The binder covers a patch of β-strands on CcmA, a bacterial protein involved in cell shape, along with neighbouring loops and the start of a helix. The patch mixes hydrophobic, polar and charged side chains.

Target sequence: MEKNQSGINNIIGEGTHISGKIFVPGSMRVDGQIDGEMTVSEMLTVGKSGNLKGTINTKDAVIGGIVDGKLVVKNRIELQKTAKVNIDLVCKYLIVEEGVVFDGTCSMSKQELFDKGTKGKNEQ

Starting minibinder, 66 residues: SRREEFRIAKRNEKLLAELVIELIKHGLAGKMEVYPEGDFYILRNRKEQVERLPEDGKRLIDEAQN

Computed backbone of the complex, before any changes:
């Protein structure tokens, strides 16, 4: 599919606060505050002023701000030096810069469990 | 700066996770990279920072590679 002429990216600016469920079919940059569930199909970028709390699913991530909760990254995550995270992290490729504050867990293999999710024909 | 590679068997993923957290917690993650390659996970980190890891962490590295 062809891209939009503007190359649309989703940007949540500093000072914005969103609570709820967010689905982004492309990429998103967060410089504000989000509480809840977030699914980003491509790249999630959390700027230095960004603050995410809850459950996040994305393909790729670059974290420069605060994340608290569960972060499932299907491919690659980079934690920048300004990142302060308290997360249960699932990823395939992890890059950590000097200065990162990390509390929580990290797993490189739980992605297989997600692949075994409900098939939709399950009659339990 | 030179980075050292550690090859960790996939059966030792829990030890890998502990090692990653230990390096970060001690401020010794020097542009650390962790990724799968073949039958292993590869951990890359600056050699000098790995050498500064406390004895418990160094034992963890040795165990993770076996």
């Amino acid at each position: 599919m062809e891209k939009n002429q503007s190359g649309i990216n989703n940007i949540i600016g500093e000072g914005t606060h969103i609570s709820g469920k967010i689905f982004v079919p492309g990429s998103m940059r967060v410089d504000g505050q989000i509480d809840g569930e977030m699914t980003v199909s491509e790249m999630l970028t959390v700027g230095k002023s960004g603050n995410l709390k809850g459950t996040i699913n994305t393909k790729d991530a670059v974290i420069g701000g605060i994340v608290d909760g569960k972060l499932v990254v299907k491919n690659r995550i980079e934690l920048q030096k300004t990142a302060k995270v308290n997360i249960d992290l699932v990823c395939k490729y992890l890059i950590v810069e000097e200065g990162v504050v990390f509390d929580g867990t990290c797993s490189m293999s739980k992605q297989e469990l997600f692949d075994k999710g409900t098939k939709g024909k399950n009659e339990q | 700066s030179r980075r050292e590679e550690f090859r960790i068997a996939k059966r030792n993923e829990k030890l890998l996770a502990e090692l990653v957290i230990e390096l970060i917690k001690h401020g010794l993650a020097g542009k650390m990279e962790v990724y799968p390659e073949g039958d292993f996970y590869i951990l890359r980190n600056r050699k000098e920072q790995v050498e500064r890891l406390p004895e418990d962490g160094k034992r963890l590295i040795d165990e993770a590679q076996n």

All structures and binding outcomes here are computed, not measured. Each trial alters the running best, initially the starting design. Swaps are always in the binder, and every residue numbered above 66 is the target's.

## Trial 1: Tyr35 and Pro36

Q: Binder strand residues Tyr35 and Pro36 rest on target Tyr93 and Lys92, respectively. What follows from Tyr35 to Arg plus Pro36 to Arg?

A: The pair is predicted to be strongly deleterious. Arg35 still meets Tyr93, joined by binder Glu33, but Arg36 only grazes Lys92. Repulsion from that lysine may contribute, though neither swap can be blamed alone.

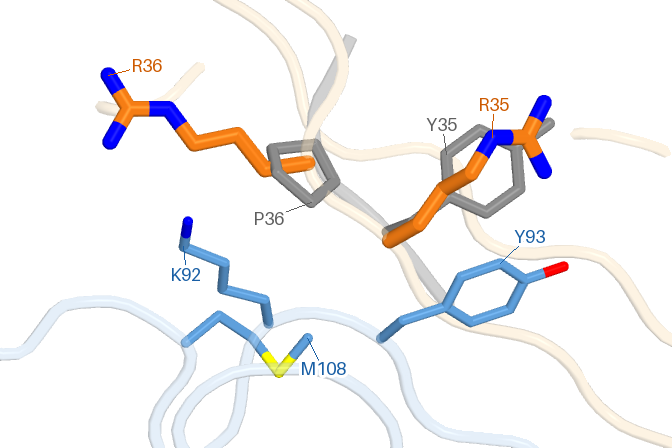
Tyr35 to Arg and Pro36 to Arg, with old side chains gray, new ones orange, and target Lys92, Tyr93 and Met108 blue. Only one of the repeated predictions is pictured each time, with dashes for its possible hydrogen bonds; a bond that most other predictions lack is treated as absent in the text.

## Trial 2: Val34

Q: Val34 pairs its backbone with target Leu94 and nestles against Leu94 and Met108. How does Val34 to Met fare?

A: It is predicted to be neutral and is not kept. Methionine preserves those contacts, suggesting room for another hydrophobic side chain. Elsewhere, Ile21 reaches target Cys106, while Glu13 loses its hydrogen bond to Ser107.

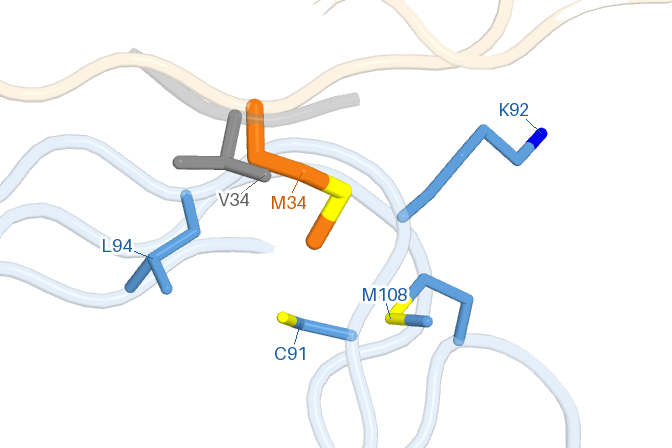
Val34 to Met beside target Cys91, Lys92, Leu94 and Met108.

## Trial 3: Tyr41

Q: Tyr41, on the binder's next strand, lies against target Met108. What does Tyr41 to Arg do?

A: Predicted affinity is far lower. Arginine only skims Met108 and Ser109, and contacts elsewhere rearrange. An aromatic ring probably covers the nonpolar methionine better than a flexible, charged chain.

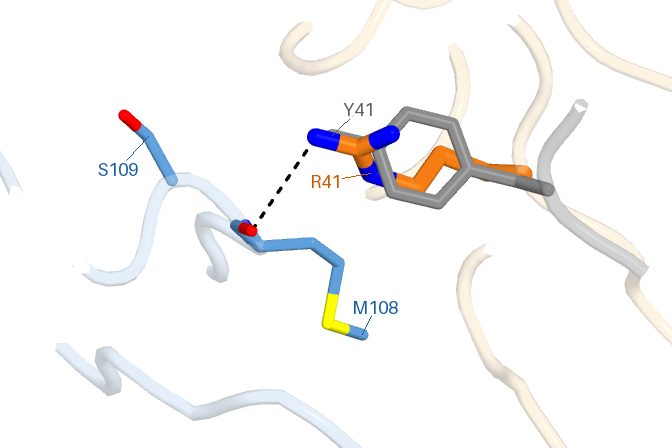
Tyr41 to Arg near target Met108 and Ser109.

## Trial 4: Ile21

Q: From the first helix, Ile21 contacts target Phe102 and Thr105. What about Ile21 to Phe?

A: The swap is expected to hurt badly. Phe21 keeps Phe102 but loses Thr105, and Glu13 loses its hydrogen bond to the Met108 backbone. In these surroundings, the larger ring may disturb how the helix sits.

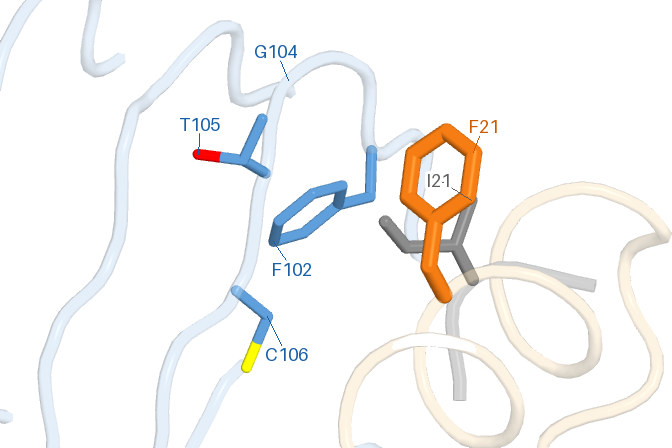
Ile21 to Phe with target Phe102, Gly104, Thr105 and Cys106.

## Trial 5: Lys31

Q: Loop residue Lys31 makes a backbone hydrogen bond with target Val96. Does Lys31 to Arg matter?

A: It is predicted to stabilize the complex and joins the running best. That backbone bond and Ile21's contact with Thr105 drop out, but Arg31 lies along target Ile95 and Glu97, forming a salt bridge with the latter. Its longer reach and broad charged tip likely suit this acidic edge.

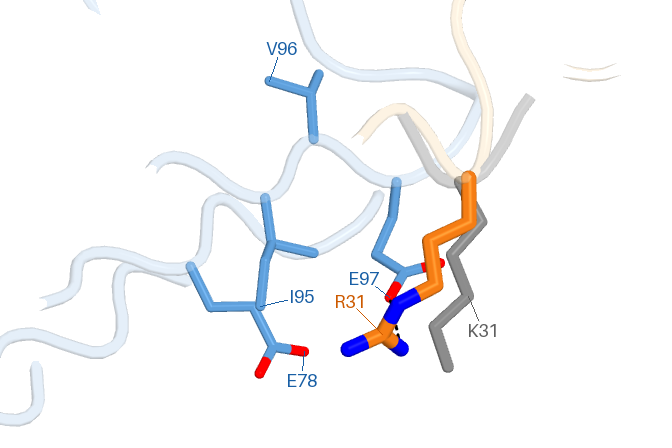
Lys31 to Arg among target Glu78, Ile95, Val96 and Glu97.

## Trial 6: Ala29

Q: In the same loop, Ala29 brushes target Val96, Glu97 and Glu98. What comes of Ala29 to Asn?

A: This is expected to reduce affinity. Asn29 retains only a faint contact with Glu98, although Leu28 now meets Val96 and the Gly30 backbone hydrogen-bonds to Glu98. These contacts do not clearly explain the loss.

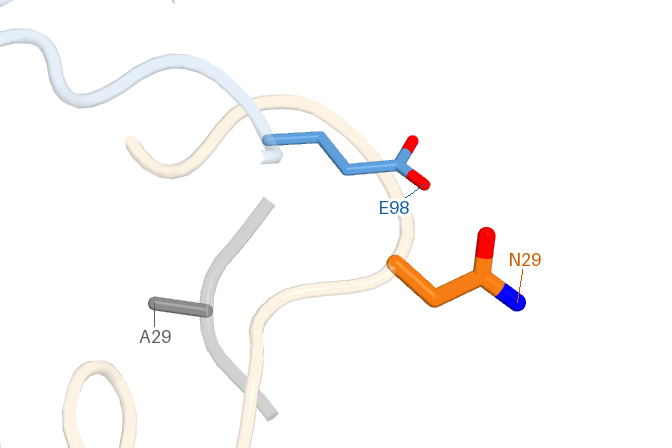
Ala29 to Asn near target Glu98, with the old binder overlaid on the new pose.

## Trial 7: Tyr35

Q: Tyr35 leans on target Tyr93. What is the effect of Tyr35 to Asp?

A: It is predicted to destabilize the complex severely, and no reliable binding arrangement emerges. A short, charged side chain is probably a poor partner for the target's aromatic ring.

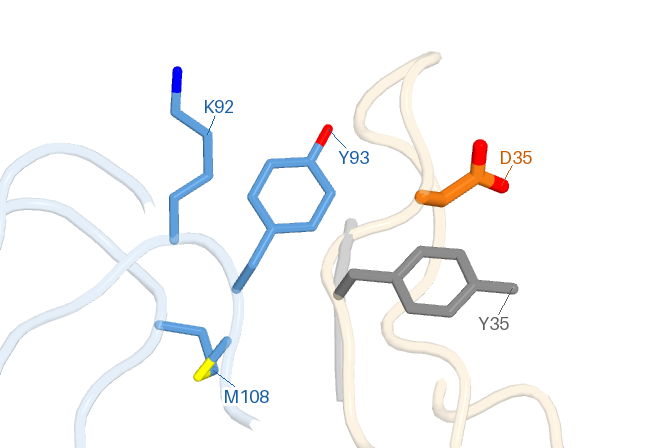
Tyr35 to Asp, overlaid on the earlier design's pose, with target Lys92, Tyr93 and Met108.

## Trial 8: Arg31

Q: Arg31 touches target Ile95 and pairs its charge with Glu97. How does Arg31 to Leu compare?

A: Predicted affinity is lower. Leucine loses both partners and only grazes Val96, though Ile21 regains Thr105. This suggests that reach and charge serve position 31 better than hydrophobicity alone.

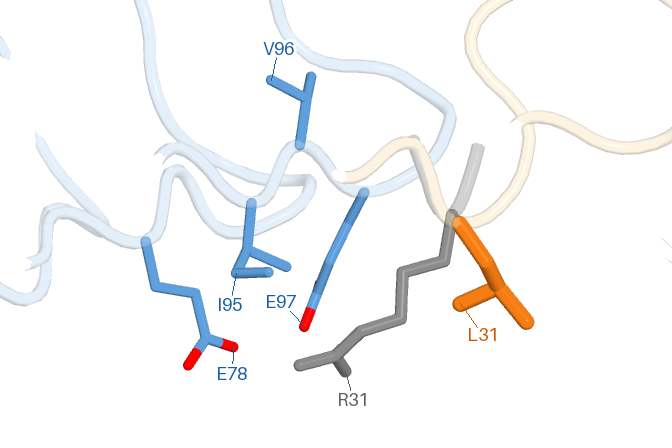
Arg31 to Leu among target Glu78, Ile95, Val96 and Glu97.

## Trial 9: Pro36

Q: Pro36 sits against target Lys92. What happens with Pro36 to Lys?

A: The swap is predicted to be deleterious. Lys36 makes little contact with Lys92, although Glu33 gains a hydrogen bond to Tyr93. Like charges may repel, and proline's compact, rigid ring may also be missed.

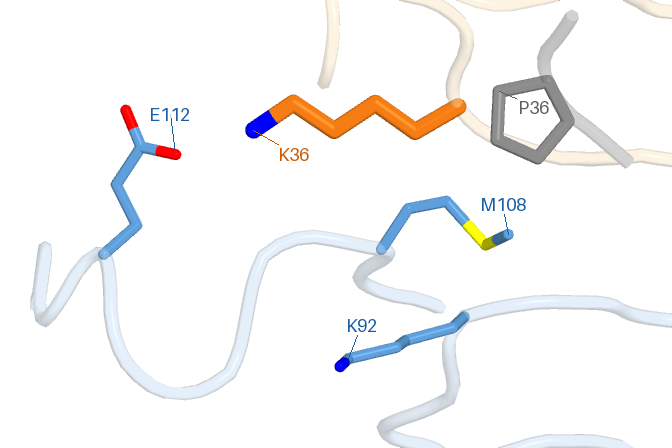
Pro36 to Lys with target Lys92, Met108 and Glu112.

## Trial 10: Met32

Q: Strand residue Met32 holds target Val96 through both backbone hydrogen bonding and packing. Where does Met32 to Lys lead?

A: It is expected to reduce affinity sharply, and the binder can no longer be placed with confidence. The likely cost is putting a charge against hydrophobic valine where the two chains pair.

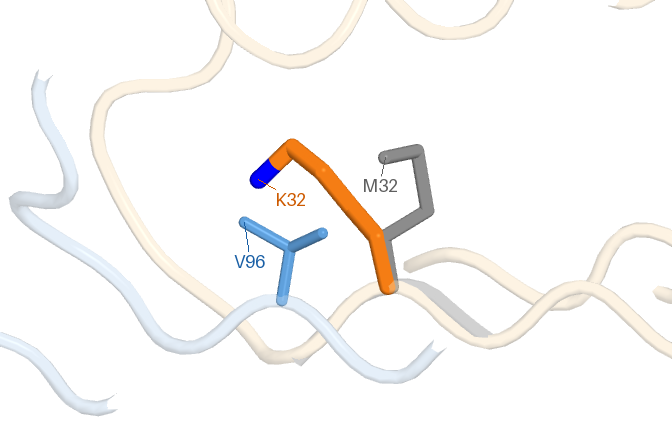
Met32 to Lys beside target Val96.

## Trial 11: Val34

Q: Val34 bonds to the backbone of target Leu94 and contacts Leu94 and Met108. What does Val34 to Ser bring?

A: It is expected to hurt. The backbone bond survives, but the packing goes, as does Glu13's bond to Ser107. Methionine also lost that Ser107 bond without penalty, so the missing hydrophobic contact is the likelier cause.

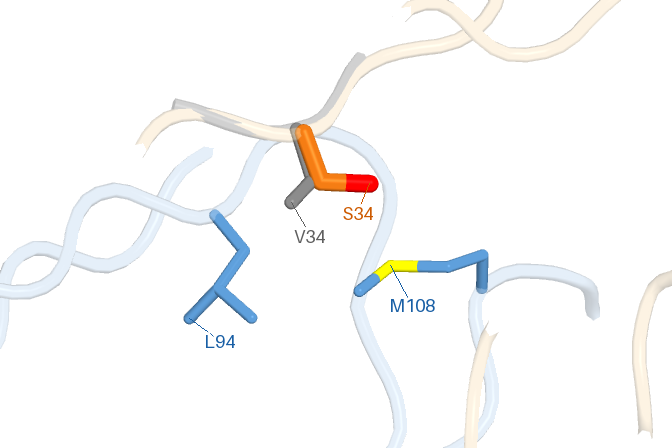
Val34 to Ser near target Leu94 and Met108, with the old binder overlaid on the new pose.

## Trial 12: Gly30

Q: Loop residue Gly30 lightly touches target Val96, Glu97 and Glu98. How does Gly30 to Arg turn out?

A: It is predicted to destabilize the complex. Arg30 gains packing and a salt bridge with Glu98, and Ile21 regains Thr105, so the contacts do not explain the result. Perhaps the loop needs glycine's backbone freedom.

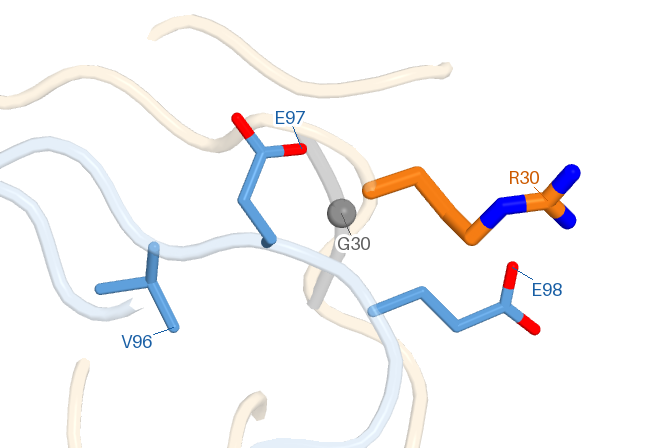
Gly30 to Arg beside target Val96, Glu97 and Glu98.

## Trial 13: Glu13

Q: On the first helix, Glu13 hydrogen-bonds to target Ser107 and Ser109, and to the backbone of Met108 and Ser109. What results from Glu13 to Asn?

A: Predicted affinity is much lower. Asn13 finds no lasting partner, and the binder shifts on the target. The shorter, neutral side chain probably cannot reproduce the network that positions this helix.

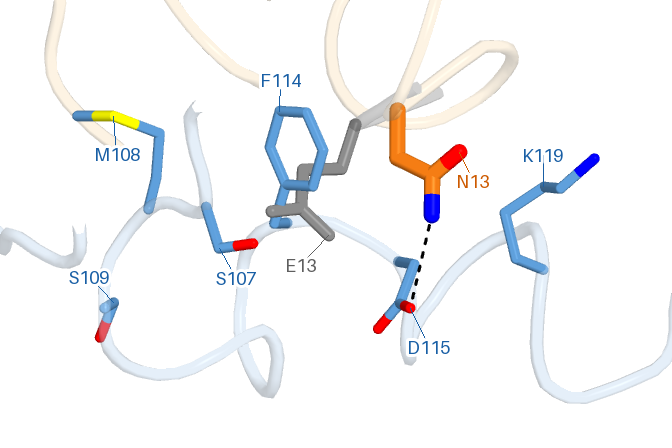
Glu13 to Asn with target Ser107, Met108, Ser109, Phe114, Asp115 and Lys119.

## Trial 14: Glu48

Q: Glu48, in the second helix, has no persistent contact with the target. What does Glu48 to Asp do?

A: It is predicted to be beneficial and joins Arg31 in the running best. Asp48 makes no steady target contact either, so the interface offers no explanation.

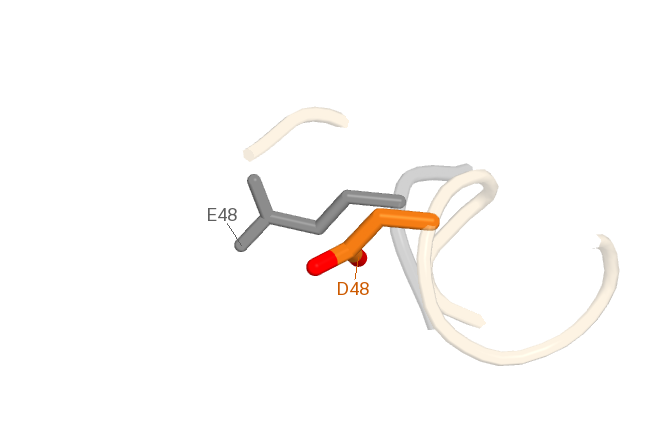
Glu48 to Asp, with no target residue close enough to draw.

## Trial 15: Ala17 and Asp56

Q: Ala17, on the first helix, just reaches target Cys106, while Asp56, on the third, has no steady target partner. What about Ala17 to Met with Asp56 to Glu?

A: Together they are predicted to be neutral, leaving the running best unchanged. Met17 settles against Cys106 and Met108, and Glu56 stays unengaged. Tyr41 gains a hydrogen bond to the Ser109 backbone, while Pro36 loses a contact with Tyr93. Gains and losses may cancel.

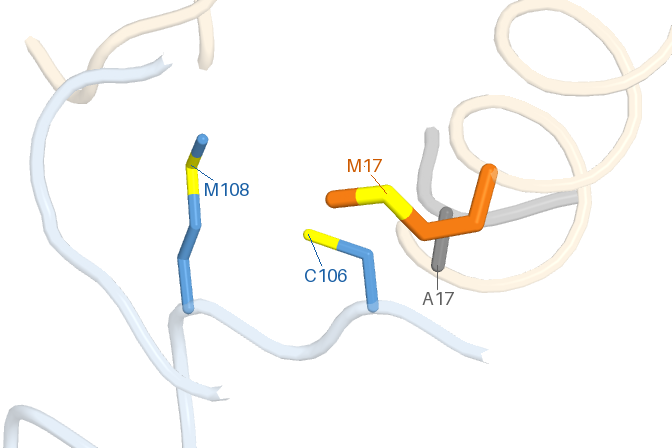
Ala17 to Met beside target Cys106 and Met108.

## Trial 16: Ala17 and Ile21

Q: Ala17 brushes target Cys106, and Ile21, a helical turn away, rests on Phe102. What follows from Ala17 to Met with Ile21 to Phe?

A: The pair is expected to enhance affinity and is kept. Met17 covers Cys106 and Met108, while Phe21 spans Phe102, Thr105 and Cys106. New salt bridges link Lys10 to Glu112 and Arg31 to Glu78, and Ala29 pairs its backbone with Glu98.

Neither swap was predicted to help in its earlier trial, so the two may cooperate as one hydrophobic ridge. However, Phe21 alone was tried before Arg31 and Asp48 arrived, and that background could also matter.

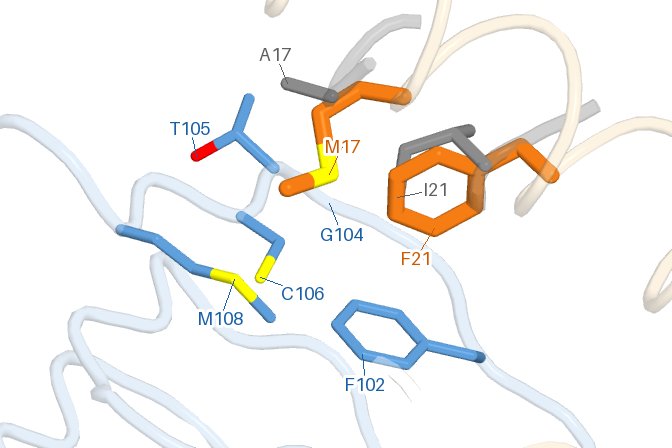
Ala17 to Met and Ile21 to Phe with target Phe102, Gly104, Thr105, Cys106 and Met108.

## What this target wants

The overall best design carries Ala17 to Met, Ile21 to Phe, Lys31 to Arg and Glu48 to Asp. Its predicted affinity is far higher than the starting design's, and its interface is modelled with confidence.

Final sequence: SRREEFRIAKRNEKLLMELVFELIKHGLAGRMEVYPEGDFYILRNRKDQVERLPEDGKRLIDEAQN

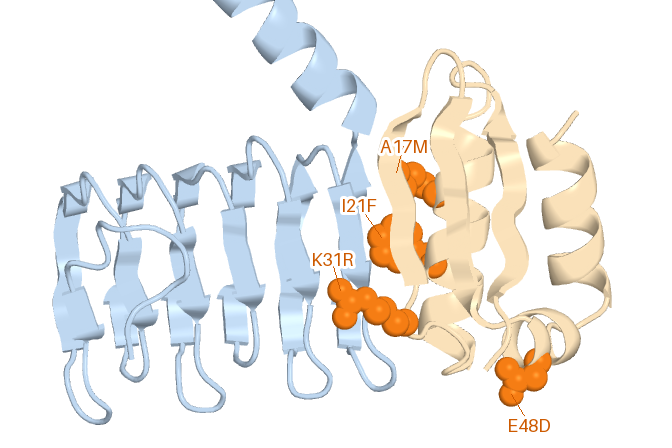
The final complex, with the target pale blue, the binder pale orange and the changed side chains as orange spheres.

The predictions favor a binder strand paired with target Leu94 and Val96, bearing hydrophobic side chains at positions 32 and 34. Around it, they favor Tyr35 against target Tyr93, Pro36 against Lys92, and Tyr41 against Met108. On the helix, Met17 and Phe21 are favored together, joining Ile24 over the target's nonpolar surface, while Glu13 supplies hydrogen bonds around Ser109. Arg31 suits the acidic Glu78 and Glu97, and Asp48 is preferred for no evident reason.

They disfavor the charged replacements tried at binder positions 32, 35, 36 and 41, a small polar residue at 34, leucine at 31 and asparagine at 13. Positions 29 and 30 appear best left small, even when a larger side chain offers a salt bridge.